Client: The target is a DUF2249 domain-containing protein from Mesorhizobium: MMVYDVRRLASANKDSAILSMFDGLHTGEAVQVVCDFDPSRLERKFRAFFAEGYEWTCLRSGPPDWHIEIGKISTLPECGCK

The starting antibody Fv, numbered sequentially along its heavy (HC) and light (LC) chains, is: VH: QVQLKESGPGLVAPSQSLSITCTVSGFSLTSYGVNWVRQPPGKGLEWLGMITKSGSTSYNSALKSRLSISKDNSKSQVFLKMNSLHTDDTARYYCARDNRRGLDYWGQGTTLTVSS VL: DIQMTQSPASLSASVGETVTITCRASGNEDVVVAWYQQKQGKSPQLLVYYDTMLADGVPSRFSGSGSGTQYSLKINSLQPEDFGSYYCQHSDSTTSTFGGGTKLEIK

Predicted structure:
Amino acid sequence: MMVYDVRRLASANKDSAILSMFDGLHTGEAVQVVCDFDPSRLERKFRAFFAEGYEWTCLRSGPPDWHIEIGKISTLPECGCK
Amino acid sequence: QVQLKESGPGLVAPSQSLSITCTVSGFSLTSYGVNWVRQPPGKGLEWLGMITKSGSTSYNSALKSRLSISKDNSKSQVFLKMNSLHTDDTARYYCARDNRRGLDYWGQGTTLTVSS
Amino acid sequence: DIQMTQSPASLSASVGETVTITCRASGNEDVVVAWYQQKQGKSPQLLVYYDTMLADGVPSRFSGSGSGTQYSLKINSLQPEDFGSYYCQHSDSTTSTFGGGTKLEIK
């Protein structure tokens, strides 16, 4: 399982980096994300944009750091993803 | 060489129906969705709807009752149909490839004029 | 559907200036934003996706920013080729909405 640590990125880029990483996953793949901010707003973006195509598991709740497993899934090959 | 090209009737009368065809090359319609966007003369972009790679469709809620999008994967064609045309539907109509990040390739657009 | 209120509607600026264009999403929903450039007589081109990511070939003087309901496109050190219209776009898994556009003209 890959670990993606975004803590050293500029604050303005952290959401976008995680969105871009997820976009690059194949179905069935997952990544552990380590971040230094509360990711609850980012999960709302995932729900709005990716709908049911993701899994989100909080492995460690901060502060100071949050560890989240984000997986790419599909309930059907033709789900409502763009 | 990803390309999209729109073709349509150019001029139609009010109350009639529009059919525009988007022909794509350089990618498969089973791998990417296509969106339809229009632009009235001198105005901004208006999203009309889309068809996903799997064939699911969604539409601008204000226009949904008049729009239908379909495709033929084997012919590399996407179709936009719009019923009950008004003069306000006069615009340039674009199709664009959806790479799930944004609309990364656009056709040149085709002009529709609705005039009595 | 979410509405995207884009401002300003038009803007005059000189080469070398820095400009900022904004979009605000209706309601309290978090959105994912893309930005497009349209030069006169041409089709739109994708500039920014996922709020801040530059599309391939886009100069680094362009930058996207924002969170929640408010998003911005900033163009540092304007070049002659940057004049034209700019549009933000929100998308979710089912629908999409463009902002009203900003026409950027040379002063």

Consultant: Every structure and every verdict on binding here comes from computation, not measurement.

Client: What comes of leucine in place of HC Ser54 and valine in place of LC Ser93?

Consultant: Predicted binding is weaker, so the starting design remains our template. LC Ser93, in CDR-L3, made a backbone hydrogen bond with target Ala48, while HC Ser54 had no steady contact. The variant has no reliable pose to explain the loss.

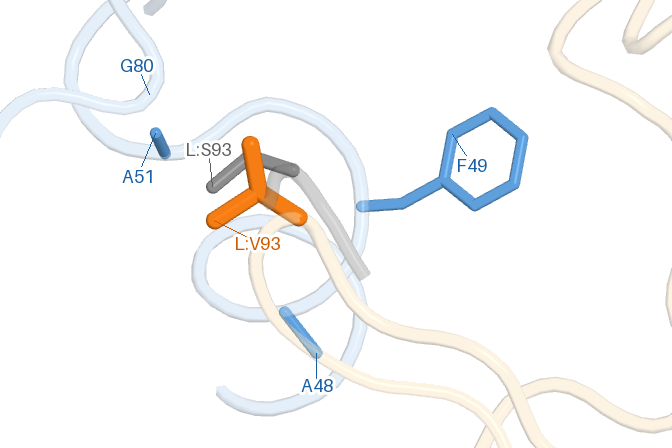
Valine (orange) in place of LC Ser93 (gray), with target Ala48, Phe49, Ala51 and Gly80 in blue. Each close-up shows one of several predicted models, with close polar atoms joined by dashes; the text goes by what most predictions agree on, which may be fewer bonds.

Client: And asparagine in place of HC Arg100, with glutamate in place of LC Asp30?

Consultant: Predicted affinity increases, making this the template. The longer CDR-L1 acid lies against target Arg44 as well as Arg41 and Lys45, though only the Arg41 salt bridge persists. HC residue 100 only grazes the target either way, and LC Ser91 now meets target Phe49. Either mutation could be responsible.

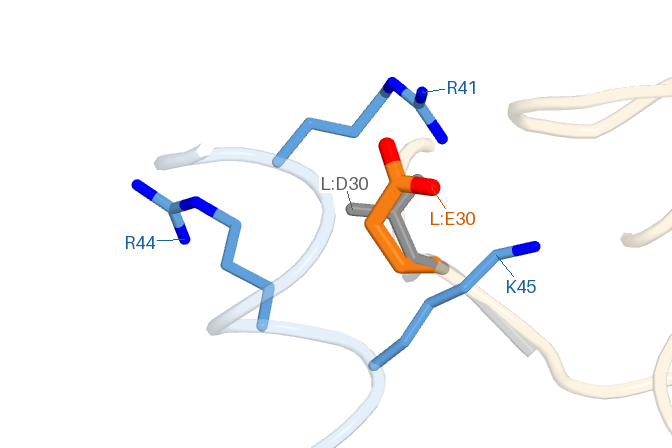
Glutamate in place of LC Asp30, beside target Arg41, Arg44 and Lys45.

Client: Glycine in place of LC Ser91?

Consultant: It weakens predicted binding. Serine rested against target Phe49; glycine may lose that contact and loosen CDR-L3, but its pose is uncertain.

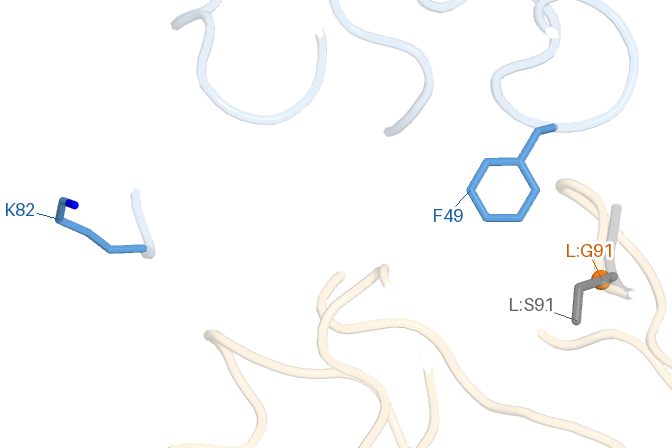
Glycine in place of LC Ser91, near target Phe49 and Lys82.

Client: What about glutamate in place of HC Thr52, arginine in place of LC Tyr50 and proline in place of LC Ser93?

Consultant: Predicted affinity drops sharply, with no dependable pose. Arginine probably suits target Leu19, Phe49 and Phe50 less than the tyrosine ring did, and proline could disrupt the backbone bond to target Ala48. Threonine's packing against target Cys81 and Lys82 is also at risk.

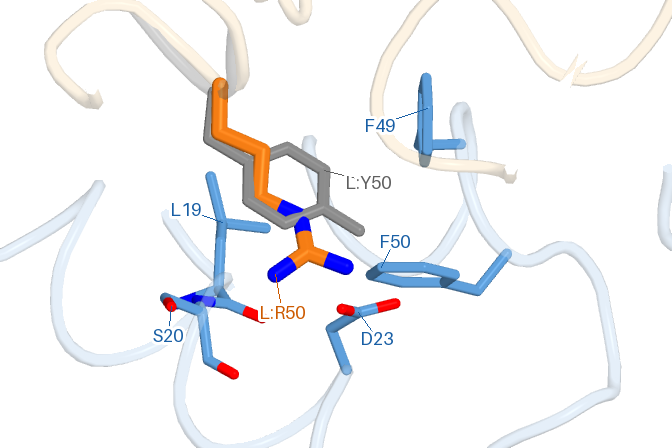
Arginine in place of LC Tyr50, overlaid on the earlier pose, with target Leu19, Asp23 and Phe49.

Client: Proline in place of HC Gly33, plus glycine in place of HC Asn100?

Consultant: Binding is predicted to be weaker. Both old residues only brushed the target, but the pose shifts, and HC Met50, Thr52 and Asp98 stop packing against target Lys82. Altered loop shape is a plausible cause.

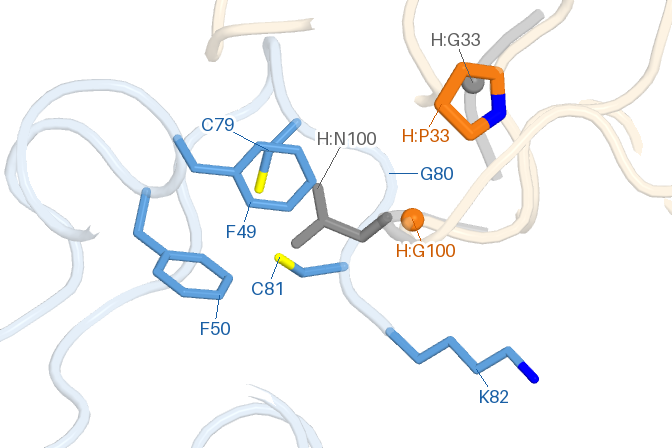
Glycine in place of HC Asn100 and proline in place of HC Gly33, near target Phe49 and Lys82.

Client: Leucine in place of LC Met53?

Consultant: Predicted affinity is essentially unchanged, and the template stays. The shorter CDR-L2 side chain keeps target Ser16 and loses Ser20, suggesting that the latter contact is dispensable.

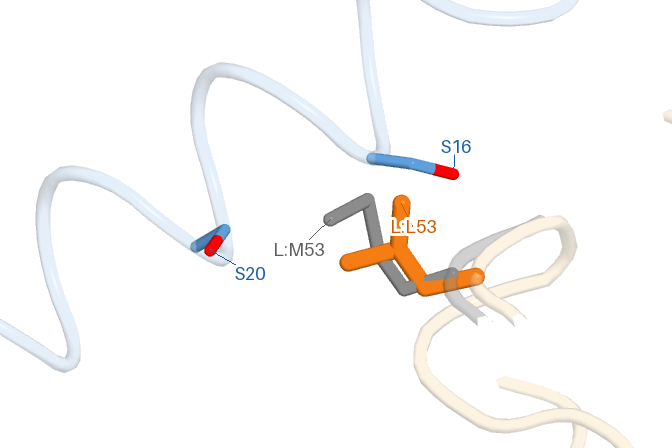
Leucine in place of LC Met53, beside target Ser16 and Ser20.

Client: How does the round with histidine in place of LC Tyr50 and serine in place of LC Asp92 go?

Consultant: Predicted affinity decreases. Histidine trades a hydrogen bond to target Asp23 for one to Ser20 and loses target Leu19 and Phe50, while serine preserves aspartate's contacts. The smaller, more polar ring probably covers this hydrophobic patch poorly.

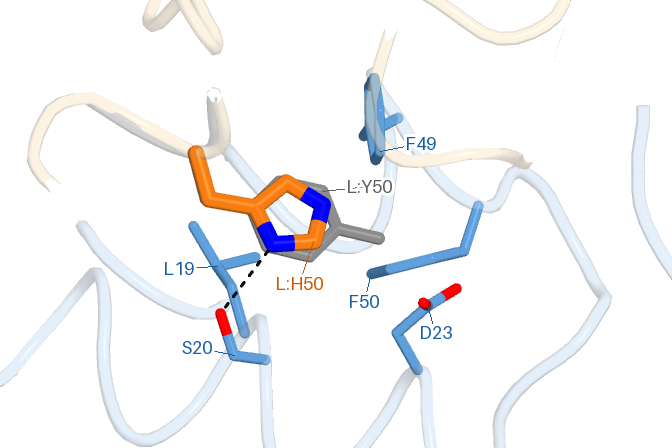
Histidine in place of LC Tyr50, among target Leu19, Ser20, Asp23 and Phe49.

Client: Alanine in place of HC Thr52?

Consultant: Predicted binding holds about level, so threonine stays. Alanine in CDR-H2 still reaches target Lys82, and losing target Cys81 appears to cost little.

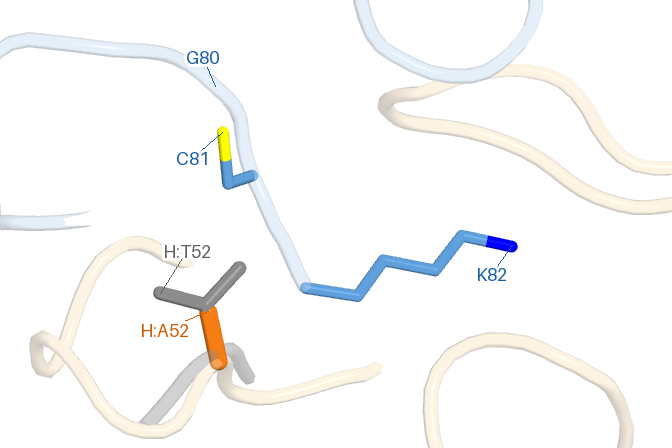
Alanine in place of HC Thr52, near target Cys81 and Lys82.

Client: Threonine in place of HC Asn100, with lysine in place of LC Val32?

Consultant: Predicted binding is much weaker. Valine, in CDR-L1, sat against target Lys45 and Phe49, where a long, positive side chain could bring crowding and repulsion. With two mutations and no trustworthy pose, that remains an inference.

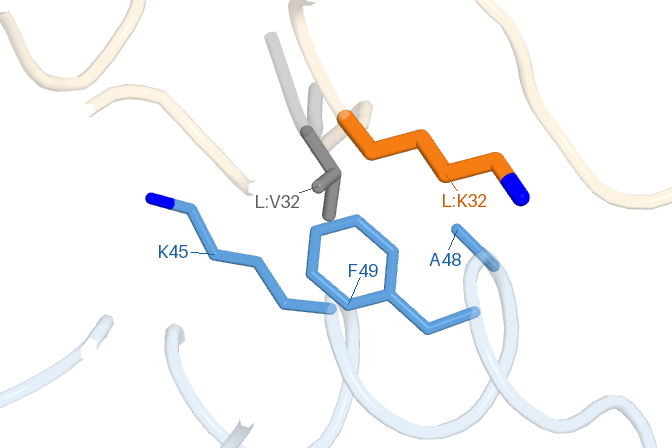
Lysine in place of LC Val32, beside target Lys45, Ala48 and Phe49.

Client: What about phenylalanine in place of LC Tyr50, leucine in place of LC Met53 and serine in place of LC Asp92?

Consultant: Predicted binding is stronger, and all three enter the template. Phenylalanine retains packing with target Leu19, Ser20, Asp23 and Phe49. Tyrosine's hydrogen bond to Asp23 disappears, but HC Asn100 supplies one. Leucine keeps target Ser16, and serine keeps the backbone bond to target Lys82. Leucine alone was neutral, so the gain probably involves the others.

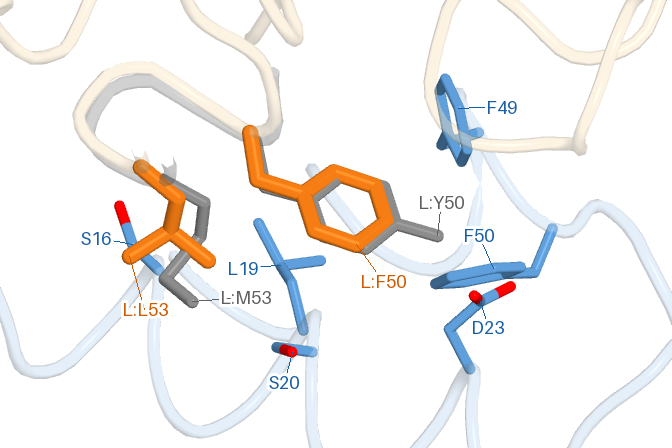
Phenylalanine in place of LC Tyr50 and leucine in place of LC Met53, with target Ser16, Leu19, Asp23 and Phe49.

Client: Tyrosine in place of LC Val32 and histidine in place of LC Leu53?

Consultant: There is a large decrease in predicted affinity, and no pose is convincing. Valine touched target Phe49, and leucine target Ser16. Tyrosine may be too bulky here, though histidine could contribute.

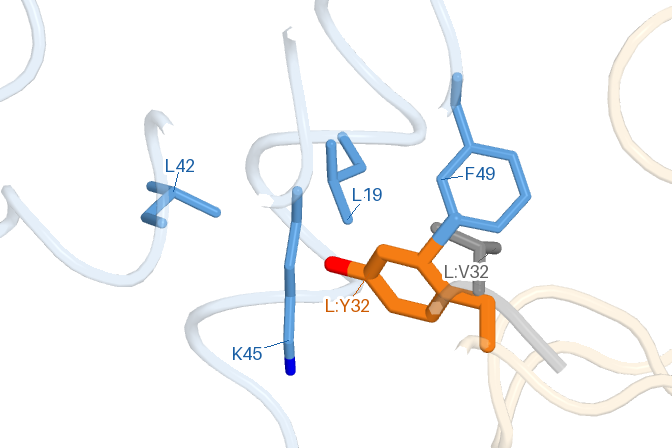
Tyrosine in place of LC Val32, near target Leu19, Lys45 and Phe49.

Client: Glutamate in place of HC Lys53, aspartate in place of LC Glu30 and isoleucine in place of LC Val32?

Consultant: Together they greatly weaken predicted binding. Aspartate retains both salt bridges and isoleucine adds contacts with target Leu19 and Lys45, but HC residues 50, 52, 53 and 98 all lose their packing against target Lys82. That loss may dominate.

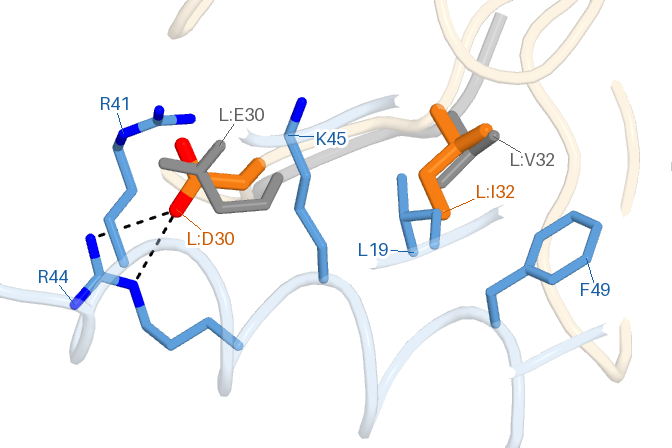
Aspartate in place of LC Glu30 and isoleucine in place of LC Val32, with target Arg41, Arg44, Lys45 and Phe49.

Client: Histidine in place of LC Ser91?

Consultant: Predicted affinity falls steeply. Histidine keeps target Phe49 and adds a hydrogen bond to Lys82, yet the bonds from HC Asn100 to target Asp23 and LC Thr52 to target Asn13 vanish. Its bulk may unsettle the wider interface.

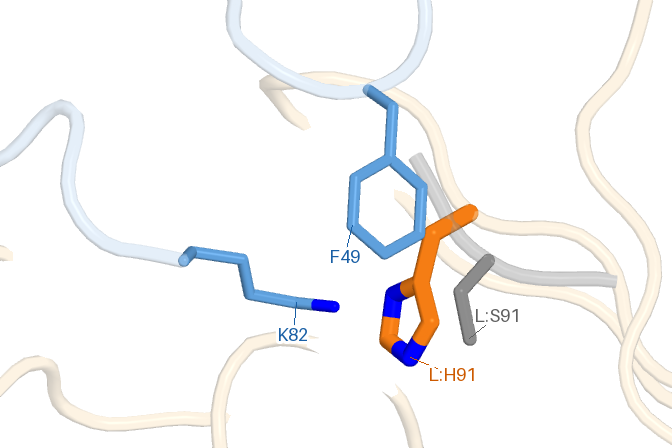
Histidine in place of LC Ser91, beside target Phe49 and Lys82.

Client: Tyrosine in place of LC Ser93?

Consultant: Predicted binding is much the same, and serine stays. Packing moves from target Gly80 to Ala51, while the backbone bond with Ala48 survives, which may explain the tolerance.

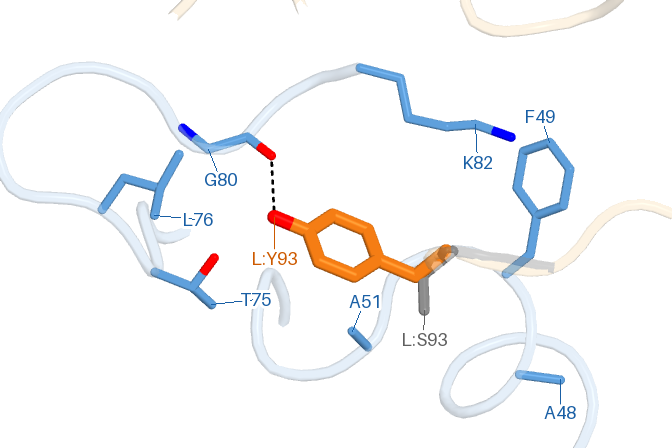
Tyrosine in place of LC Ser93, near target Ala48, Ala51 and Gly80.

Client: And the round with leucine in place of HC Ser56, leucine in place of LC Phe50 and arginine in place of LC Ser91?

Consultant: Binding is predicted to be far weaker, without a credible pose. HC Ser56 bonded to the backbone of target Pro77, and both LC residues met target Phe49. Losing the hydroxyl, losing the ring or crowding position 91 could each hurt.

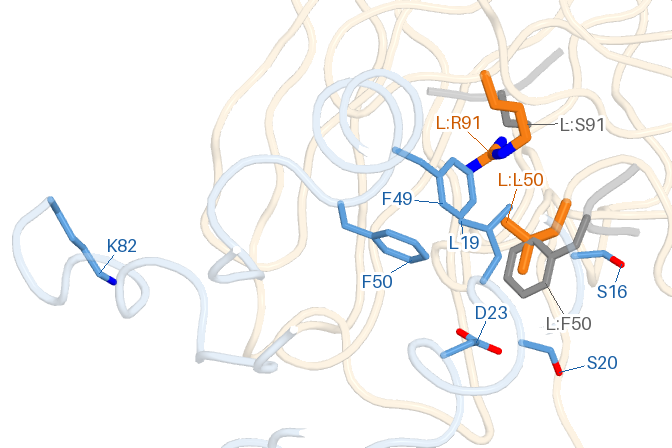
Leucine in place of LC Phe50 and arginine in place of LC Ser91, with target Leu19, Phe49 and Lys82.

Client: Tryptophan in place of LC Phe50?

Consultant: This mutation alone greatly decreases predicted affinity. Phenylalanine fitted against target Leu19, Ser20, Asp23 and Phe49. The double ring is presumably too large, though the variant cannot be placed reliably.

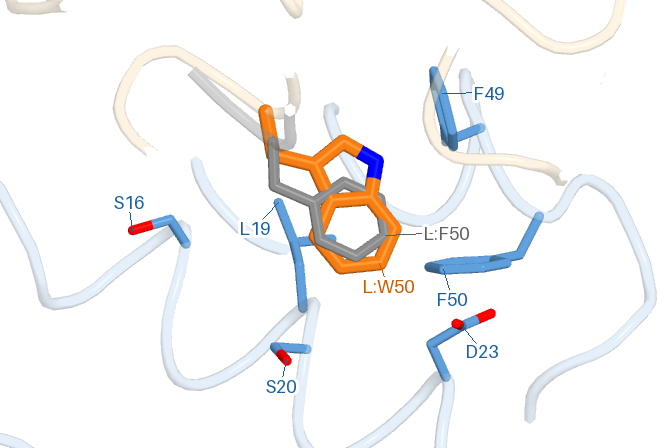
Tryptophan in place of LC Phe50, among target Leu19, Ser20, Asp23 and Phe49.

Client: Glycine in place of HC Asn99?

Consultant: Predicted binding is much stronger, and glycine joins the template. Asparagine had no stable contact, and glycine merely skims target Asp23. However, HC Asn100 now packs against target Phe49, and HC Arg101 hydrogen-bonds to the side chain and backbone of target Ser20. Glycine's flexibility probably lets CDR-H3 settle closer.

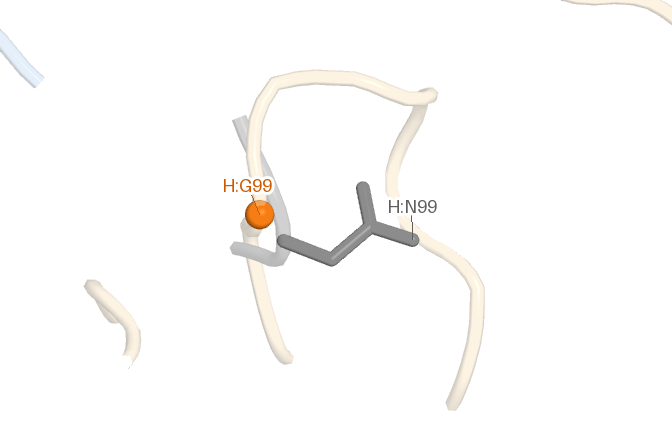
Glycine in place of HC Asn99, with no target residue near enough to show.

Client: Which design is best overall?

Consultant: That latest template, with predicted binding far stronger than at the start: VH: QVQLKESGPGLVAPSQSLSITCTVSGFSLTSYGVNWVRQPPGKGLEWLGMITKSGSTSYNSALKSRLSISKDNSKSQVFLKMNSLHTDDTARYYCARDGNRGLDYWGQGTTLTVSS VL: DIQMTQSPASLSASVGETVTITCRASGNEEVVVAWYQQKQGKSPQLLVYFDTLLADGVPSRFSGSGSGTQYSLKINSLQPEDFGSYYCQHSSSTTSTFGGGTKLEIK

It carries HC Gly99 and Asn100, and LC Glu30, Phe50, Leu53 and Ser92.

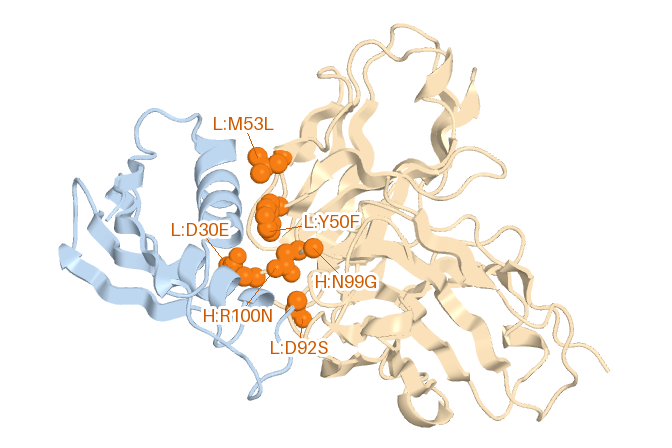
The final complex, target pale blue and binder pale orange, with side chains changed from the start as orange spheres.

Client: What does this target want from a binder?

Consultant: The predictions favor phenylalanine at LC 50 against target Leu19 and Phe49, flanked by compact LC Val32 and Ser91. Complementary charges surround that patch: LC Glu30 with target Arg41 and Arg44, LC Asp51 with target Lys45, HC Arg101 with target Asp23, and HC Asp98 with target Lys82. They also favor glycine at HC 99, apparently to position its neighbors, and tolerate the single mutations tried at HC 52, LC 53 and LC 93.

They disfavor tryptophan at LC 50 and glycine or histidine at LC 91. Less certainly, since those mutations came in combinations, they argue against histidine or nonaromatic residues at LC 50, larger residues at LC 32, and changes that pull the HC away from target Lys82.